A lone tryptophan, set in a helix near the start of the chain, is the most distinctive residue in a site otherwise made mostly of strands and loops. The target is a bacterial DUF3124 domain-containing protein, and the binder is a helical minibinder of 66 residues.

Target: MKIPRWFRPVVAGVVLAAPLAAGAEAPAMVRGQLLYVPVYSEVPYGDKGVDLNLTATLSLRNTDRGHAIRLKRIDYYSATGSLVRAYLRQGETLRPMASTEAIVKESDRSGGISASFLVEWESDKPVSAPVVEALMVSSSYNQGLAFNSPARVLEERR

Starting binder: ESLVEMFMDIMARAPGLGPEKQRRYDRLEMAFIFAYSQAEANGASEAEQRRMVRAHFERLGELIDQ

Here is the predicted structure of the unmutated complex.
């Protein structure tokens, strides 16, 4: 007795599980943010108490194609919570698609290990949020180290 | 508790950690930098990112209180 070995291909109703496209939302348009950017001006290396000094470069990029934003604060805090440097003396305009940076030099140890930037910006119009991140780099002692820290939103105005 | 209030609280309380707690604090910050960057690269939602920041500040606060 032979059992037929074919049966109709079920049209796989491939469930197009419509992916819940939950992760593909349009960027929110906002009027300002207060941002936290943790950075390292030095990092422990090995077990012998040697620290690698880092250059930390904070970059701020206005990704709105039509509107300027106003940078209100770029403040650098040490690991002990002290305000080390205010990079802006007064508000600064960042034109559409323009960028600016704040640099903590490799020789600058005032921030310690767990330093931070506090960044504030605003706009009179809803805009795409600027891209704000820090890049840490060292080439000391034949050790290539590079990593980034994106900004984290503490407060947002719509 | 807003995230701004939590951040300012951590900044006010970080001074005076002993060397061992400071090392642990620094390791938590480094680990968070990498975890957050990876989550962002993997398409984490704004809500998930905010939960990560809150959890991080809670962890730092717990460390300080030990």
């Amino acid at each position: 007795m032979k059992i037929p070995r074919w049966f109709r291909p079920v049209v796989a109703g491939v469930v197009l599980a419509a992916p819940l496209a939950a992760g593909a939302e349009a960027p929110a348009m906002v009027r300002g943010q207060l941002l936290y950017v943790p950075v390292y001006s030095e990092v422990p290396y090995g077990d012998k108490g040697v620290d690698l000094n880092l250059t930390a470069t904070l970059s701020l990029r206005n990704t709105d194609r039509g509107h300027a934003i106003r940078l209100k604060r770029i403040d650098y805090y040490s690991a002990t919570g002290s305000l080390v440097r205010a990079y802006l003396r007064q508000g600064e305009t960042l034109r559409p698609m323009a960028s600016t940076e704040a640099i903590v030099k490799e020789s600058d140890r005032s921030g310690g290990i767990s330093a931070s930037f506090l960044v504030e910006w605003e706009s009179d119009k809803p805009v795409s949020a600027p891209v704000v991140e820090a890049l840490m780099v060292s080439s000391s002692y034949n050790q290539g180290l590079a990593f980034n820290s994106p900004a984290r939103v503490l407060e947002e105005r719509r | 508790e807003s995230l701004v209030e939590m951040f300012m609280d951590i900044m006010a309380r970080a001074p005076g950690l002993g060397p061992e707690k400071q090392r642990r604090y620094d390791r938590l910050e480094m680990a968070f930098i990498f975890a957050y960057s990876q989550a962002e690269a993997n398409g984490a939602s704004e809500a998930e990112q905010r939960r990560m920041v809150r959890a991080h500040f809670e962890r730092l606060g717990e460390l300080i209180d030990q």

Every structure and effect described here is a model's prediction, untested by experiment. The starting binder is the running best at the outset, although it cannot be placed on the target with confidence.

The first variant is Y36H+V53A, and its predicted hold on the target is looser. It shrinks side chains on the binder's second and third helices, but neither design has a reliable pose, so contacts cannot explain the difference. Both changes are dropped.

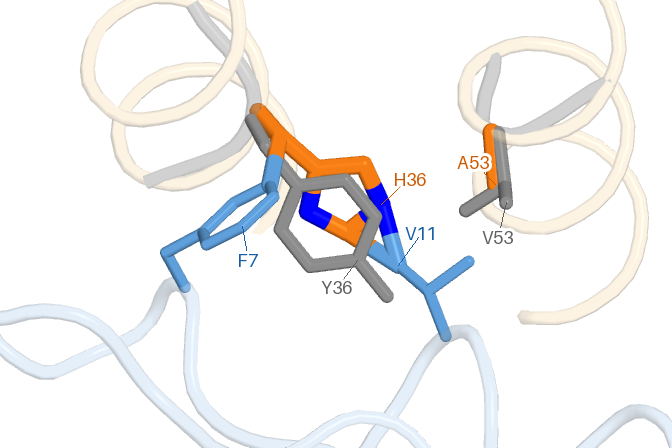
Y36H+V53A near target F7 and V11, with the old binder laid onto the new pose, old side chains gray, new ones orange and target residues blue. Only one of the repeated predictions is pictured each time, with dashes for its possible hydrogen bonds; the text counts only contacts that most of the models share.

With E29H, interaction with the target is predicted to be favoured, and a credible pose appears. The new histidine, on the second helix, lies against target P38, Y40 and S114 and hydrogen-bonds to the backbone of V39 and A115. An imidazole ring can both pack and hydrogen-bond, usually without a charge to bury, which probably suits this spot better than glutamate. This becomes the running best.

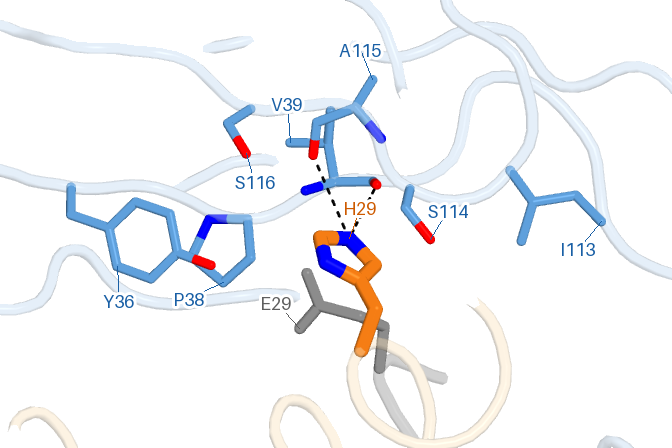
E29H with target P38, V39, S114 and A115.

The computed binding call for L3D+F32L+Y36N is a large loss. In the running best, binder L3 on the first helix touches target L154, F32 covers target P38 and R152, and binder Y36 rests on target P150 and R152. The variant has no dependable pose. Losing two rings and putting a charge beside a leucine could each contribute, and none of the changes is kept.

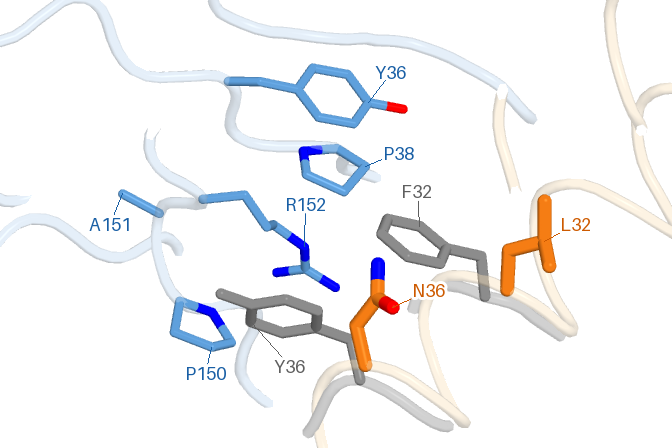
F32L+Y36N laid onto the earlier pose, beside target P38, P150 and R152.

In the modelled complex, H29E+F34I+Y36L sharply reduces affinity. The pose becomes uncertain once the histidine is gone, along with the binder's F34 ring on target F147 and its Y36 ring on target P150 and R152. Restoring glutamate undoes the earlier gain and may be enough by itself, so we learn little about the other two changes.

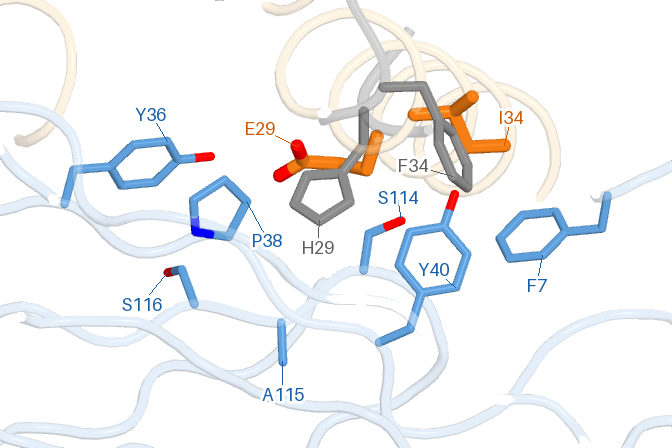
H29E+F34I with target F7, P38, Y40 and S114.

Next is A14V+P15G, whose predicted hold is much tighter. These positions sit where the binder's first helix runs into a loop, and both originally touch target T80. Valine keeps that contact, while glycine trades proline's packing for a hydrogen bond between the two backbones. Glycine is flexible and has the amide hydrogen that proline lacks, a plausible source of the gain, though valine's extra bulk may share the credit. Both enter the running best.

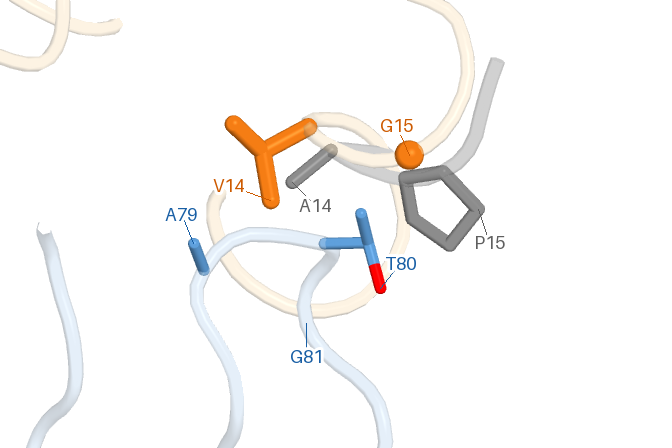
A14V+P15G against the target loop of A79, T80 and G81.

Under V4I+H29L+Y36Q, the interaction is expected to be strongly disfavoured. Binder L29 meets the same target residues as histidine did but cannot hydrogen-bond to the V39 and A115 backbone. Binder Q36 bonds to target R152 but leaves P150, as does binder E40, and binder I4 keeps target L34 while exchanging L154 for L118 and E155. Binder D26 gains a backbone bond to target Y40, but F7 and I33 of the binder slip off target S116 and V39. I suspect the lost histidine bonds, though nothing isolates them. The variant is set aside.

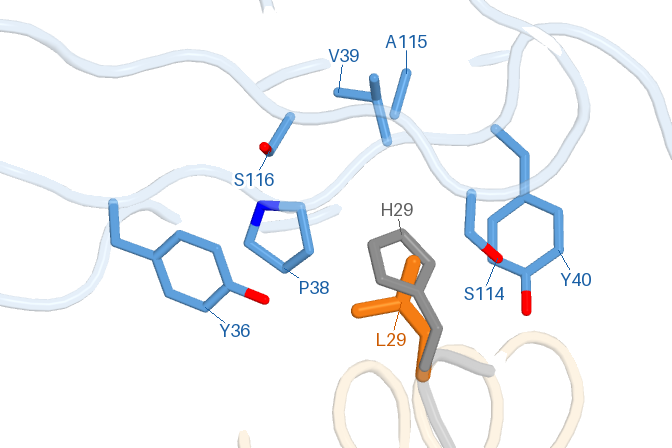
H29L with target P38, V39, Y40, S114 and A115.

For M30A, the predicted call is a loss. The methionine, on the second helix, packs against target Y40 and makes a backbone hydrogen bond to it, whereas alanine only grazes it. A methyl group seems too small to cover that tyrosine, so methionine stays.

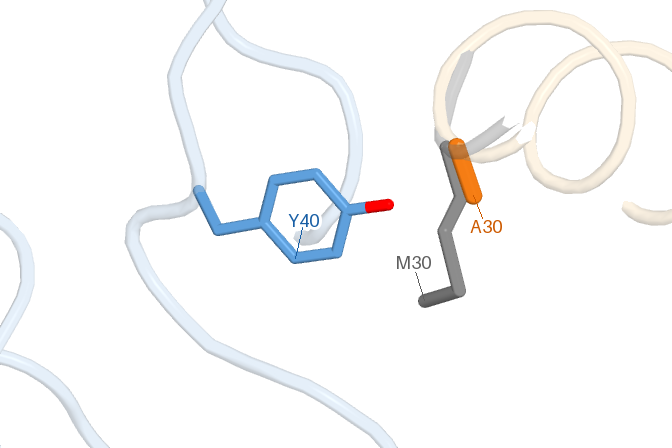
M30A beside target Y40.

D26N+Y36W is computed to reduce affinity greatly, and the binder can no longer be placed reliably. Binder D26 had touched target I113 and hydrogen-bonded to S114, and asparagine may be a weaker acceptor there. Tryptophan may also be too large for the tyrosine's place on target P150 and R152. Neither change is carried forward.

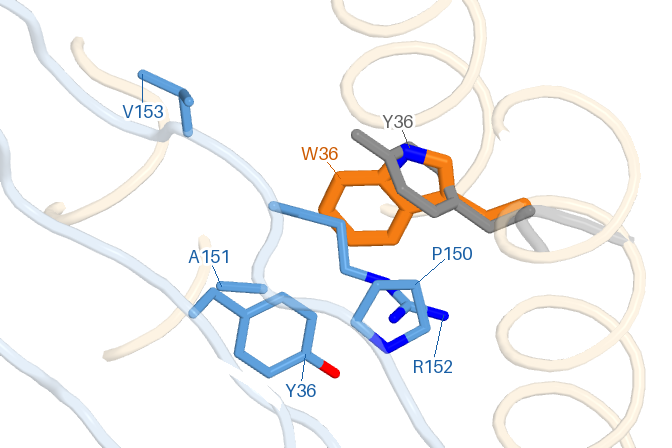
Y36W laid onto the earlier pose, beside target P150, A151 and R152.

The changes E46A+F57M, both on the third helix, give a much looser predicted hold. Alanine relieves binder E46's likely repulsion from target E156 but forfeits its salt bridge to R158. Binder F57 had bridged target Y36 and L154, and methionine reaches only the tyrosine. Binder F7 also loses target Y77. Thinner hydrophobic packing, the missing ion pair or both could be responsible, and the running best stands.

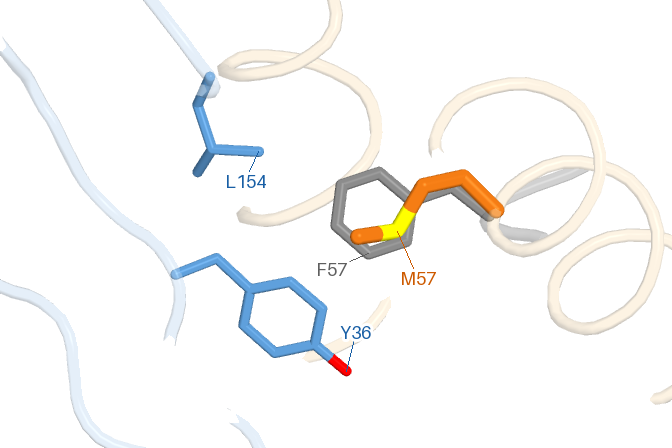
F57M with target Y36 and L154.

With V4A+V14A+F57E, the modelled interaction is heavily disfavoured and the pose is in doubt. Binder V4 had packed on target L34 and L154, and V14 on target T80. Both shrink, while a carboxylate replaces the ring lying on target Y36 and L154. That charge is the likeliest culprit on chemical grounds, but all three changes are discarded together.

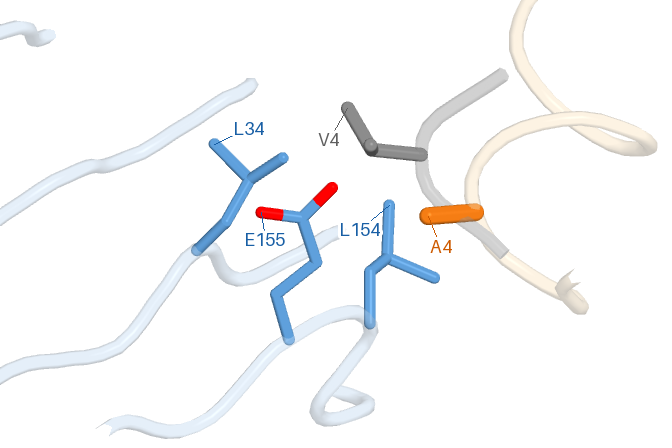
V4A with target L34, L154 and E155.

The predicted call for M30L+V53T is a gain. Binder L30 gives up the backbone bond to target Y40 but packs on both Y40 and F147. Binder I33 also reaches F147, and D26 now makes a backbone bond to Y40. Against that, binder T53 only brushes target R152, where valine had packed, and binder F7 leaves target S116. Better filling around the two target rings would fit both this result and the loss with alanine at 30, although threonine's part is unresolved. This is the new running best.

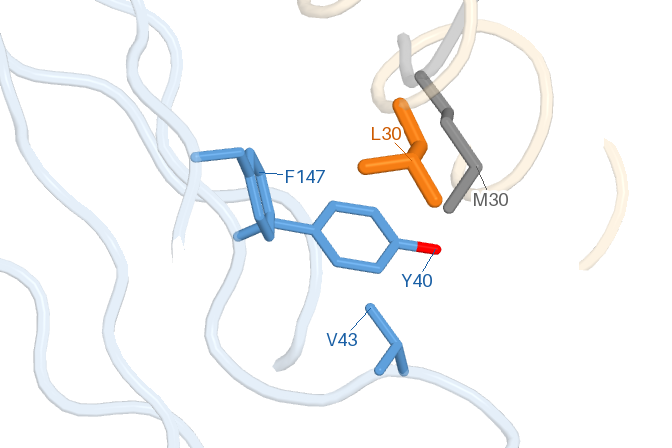
M30L with target Y40, V43 and F147.

In the complex, I33Y is predicted to lower affinity severely. The isoleucine, on the second helix, nestles among target P38, V39, F147 and S149. Tyrosine keeps the last two, adds Y40 and N148 and bonds to the N148 backbone, but abandons P38 and V39. Despite new packing elsewhere, binder H29 loses its bond to target V39, D26 its bond to target Y40, and L30 its contact with target F147. The larger ring apparently pushes its neighbours out of place, so isoleucine is retained.

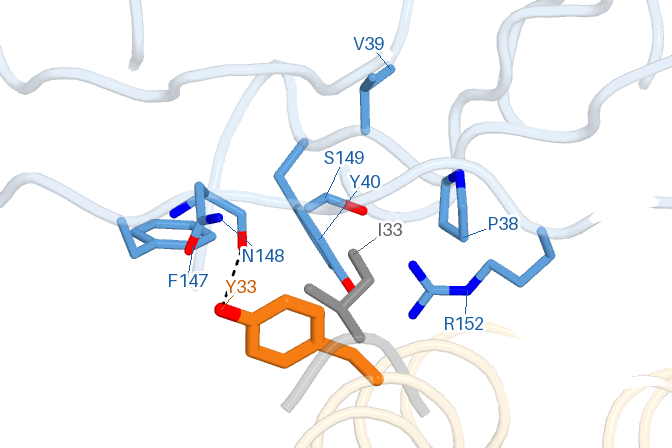
I33Y with target P38, V39, Y40, F147, N148 and S149.

For G15P+I33P, the expected hold is far looser, with no trustworthy pose. Proline at binder position 15 restores the residue that lacked the backbone bond to target T80. At 33 it removes the isoleucine's packing and probably distorts the second helix. Both changes are rejected.

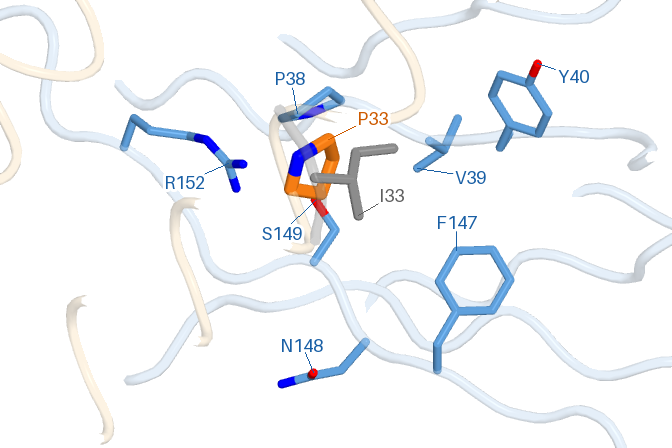
I33P laid onto the earlier pose, with target P38, V39, F147 and S149.

Under E40Q+F57Y, binding is predicted to be strongly disfavoured, and the pose is again uncertain. Binder E40 had touched target P150, and F57 target Y36 and L154. A hydroxyl may be unwelcome in that hydrophobic contact, but the contacts do not really explain so large an effect from such conservative changes. Neither is kept.

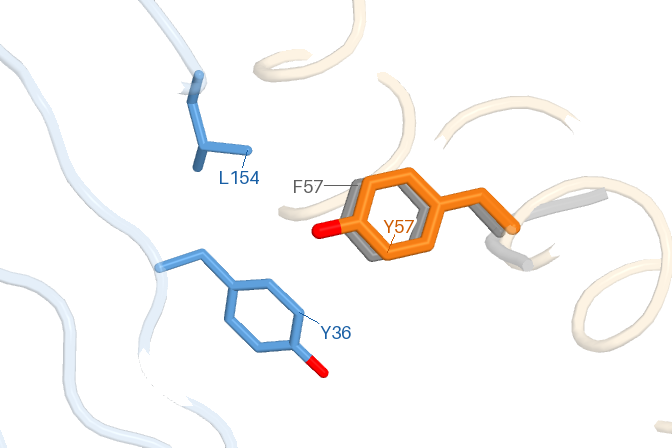
F57Y laid onto the earlier pose, with target Y36 and L154.

The computed call for D26E+F34W+S37D is a large loss, leaving no convincing placement. Binder D26 had bonded to target Y40 and S114, F34 had packed on target F147, and S37 had skimmed target N148 and P150. All three grow, and one gains a charge, so crowding along the second helix is a reasonable guess. The running best is unchanged.

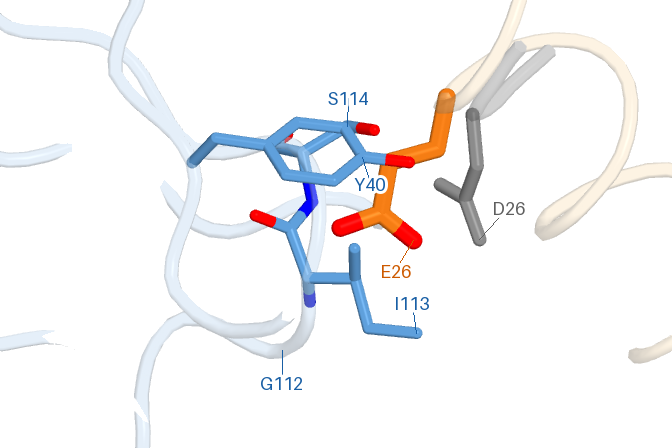
D26E laid onto the earlier pose, with target Y40, I113 and S114.

In the modelled complex, V4A+Y36F+N42A enhances affinity. Binder F36 packs on target P150 and R152 as tyrosine did, suggesting that the hydroxyl is dispensable. Binder A4 only grazes target L34, L154 and E155, position 42 makes no lasting contact before or after, and binder F7 regains target S116. These shifts do not clearly explain the gain, but alanine at 4 is evidently tolerated here. All three changes are kept.

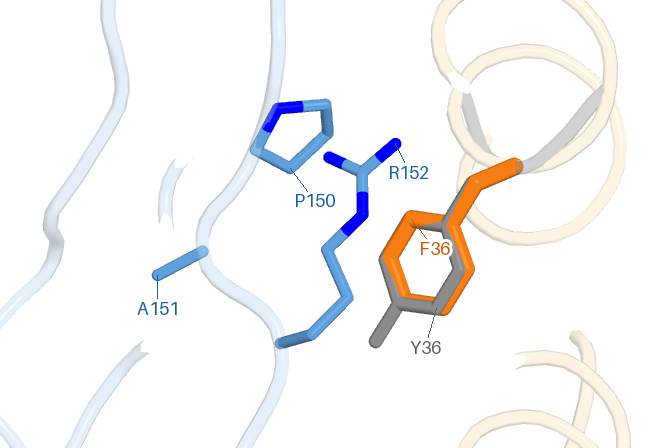
Y36F with target P150, A151 and R152, the old binder laid onto the new pose.

That variant is the best overall, with a confident interface and far better predicted binding than the start. It carries V4A+A14V+P15G+E29H+M30L+Y36F+N42A+V53T.

Final binder: ESLAEMFMDIMARVGGLGPEKQRRYDRLHLAFIFAFSQAEAAGASEAEQRRMTRAHFERLGELIDQ

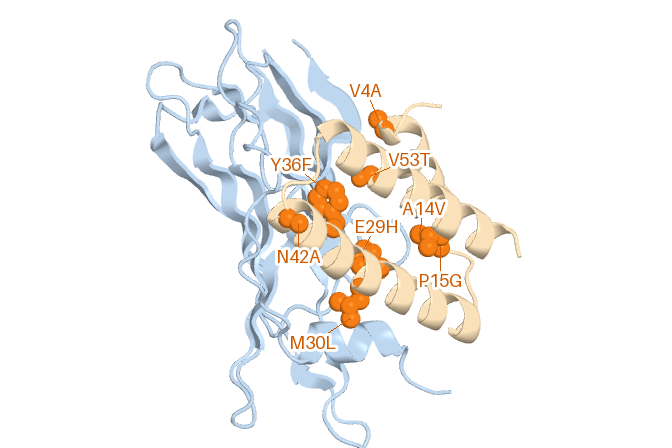
The final complex, with the target pale blue, the binder pale orange and side chains that differ from the start as orange spheres.

The predictions favor a binder whose second helix combines close hydrophobic packing with hydrogen bonds to the target's backbone. The clearest preferences are histidine at 29 for target V39 and A115, a medium-sized hydrophobic residue such as leucine at 30 for target Y40 and F147, and compact isoleucine at 33 against target P38 and V39. Around these, binder D26 bonds to target S114, F32 and F36 flank target R152, and F34 meets target W6, V10 and F147. On the other helices, binder L3, F7 and F57 gather on target L154, the two rings also covering target Y36, while V14 and G15 engage target T80.

The models argue against glutamate at 29, alanine at 30 and tyrosine at 33. On the weaker evidence of combined changes, they also discourage leucine at 29, proline at 15 or 33, replacing D26 or F57, and anything tried at 36 other than phenylalanine or tyrosine.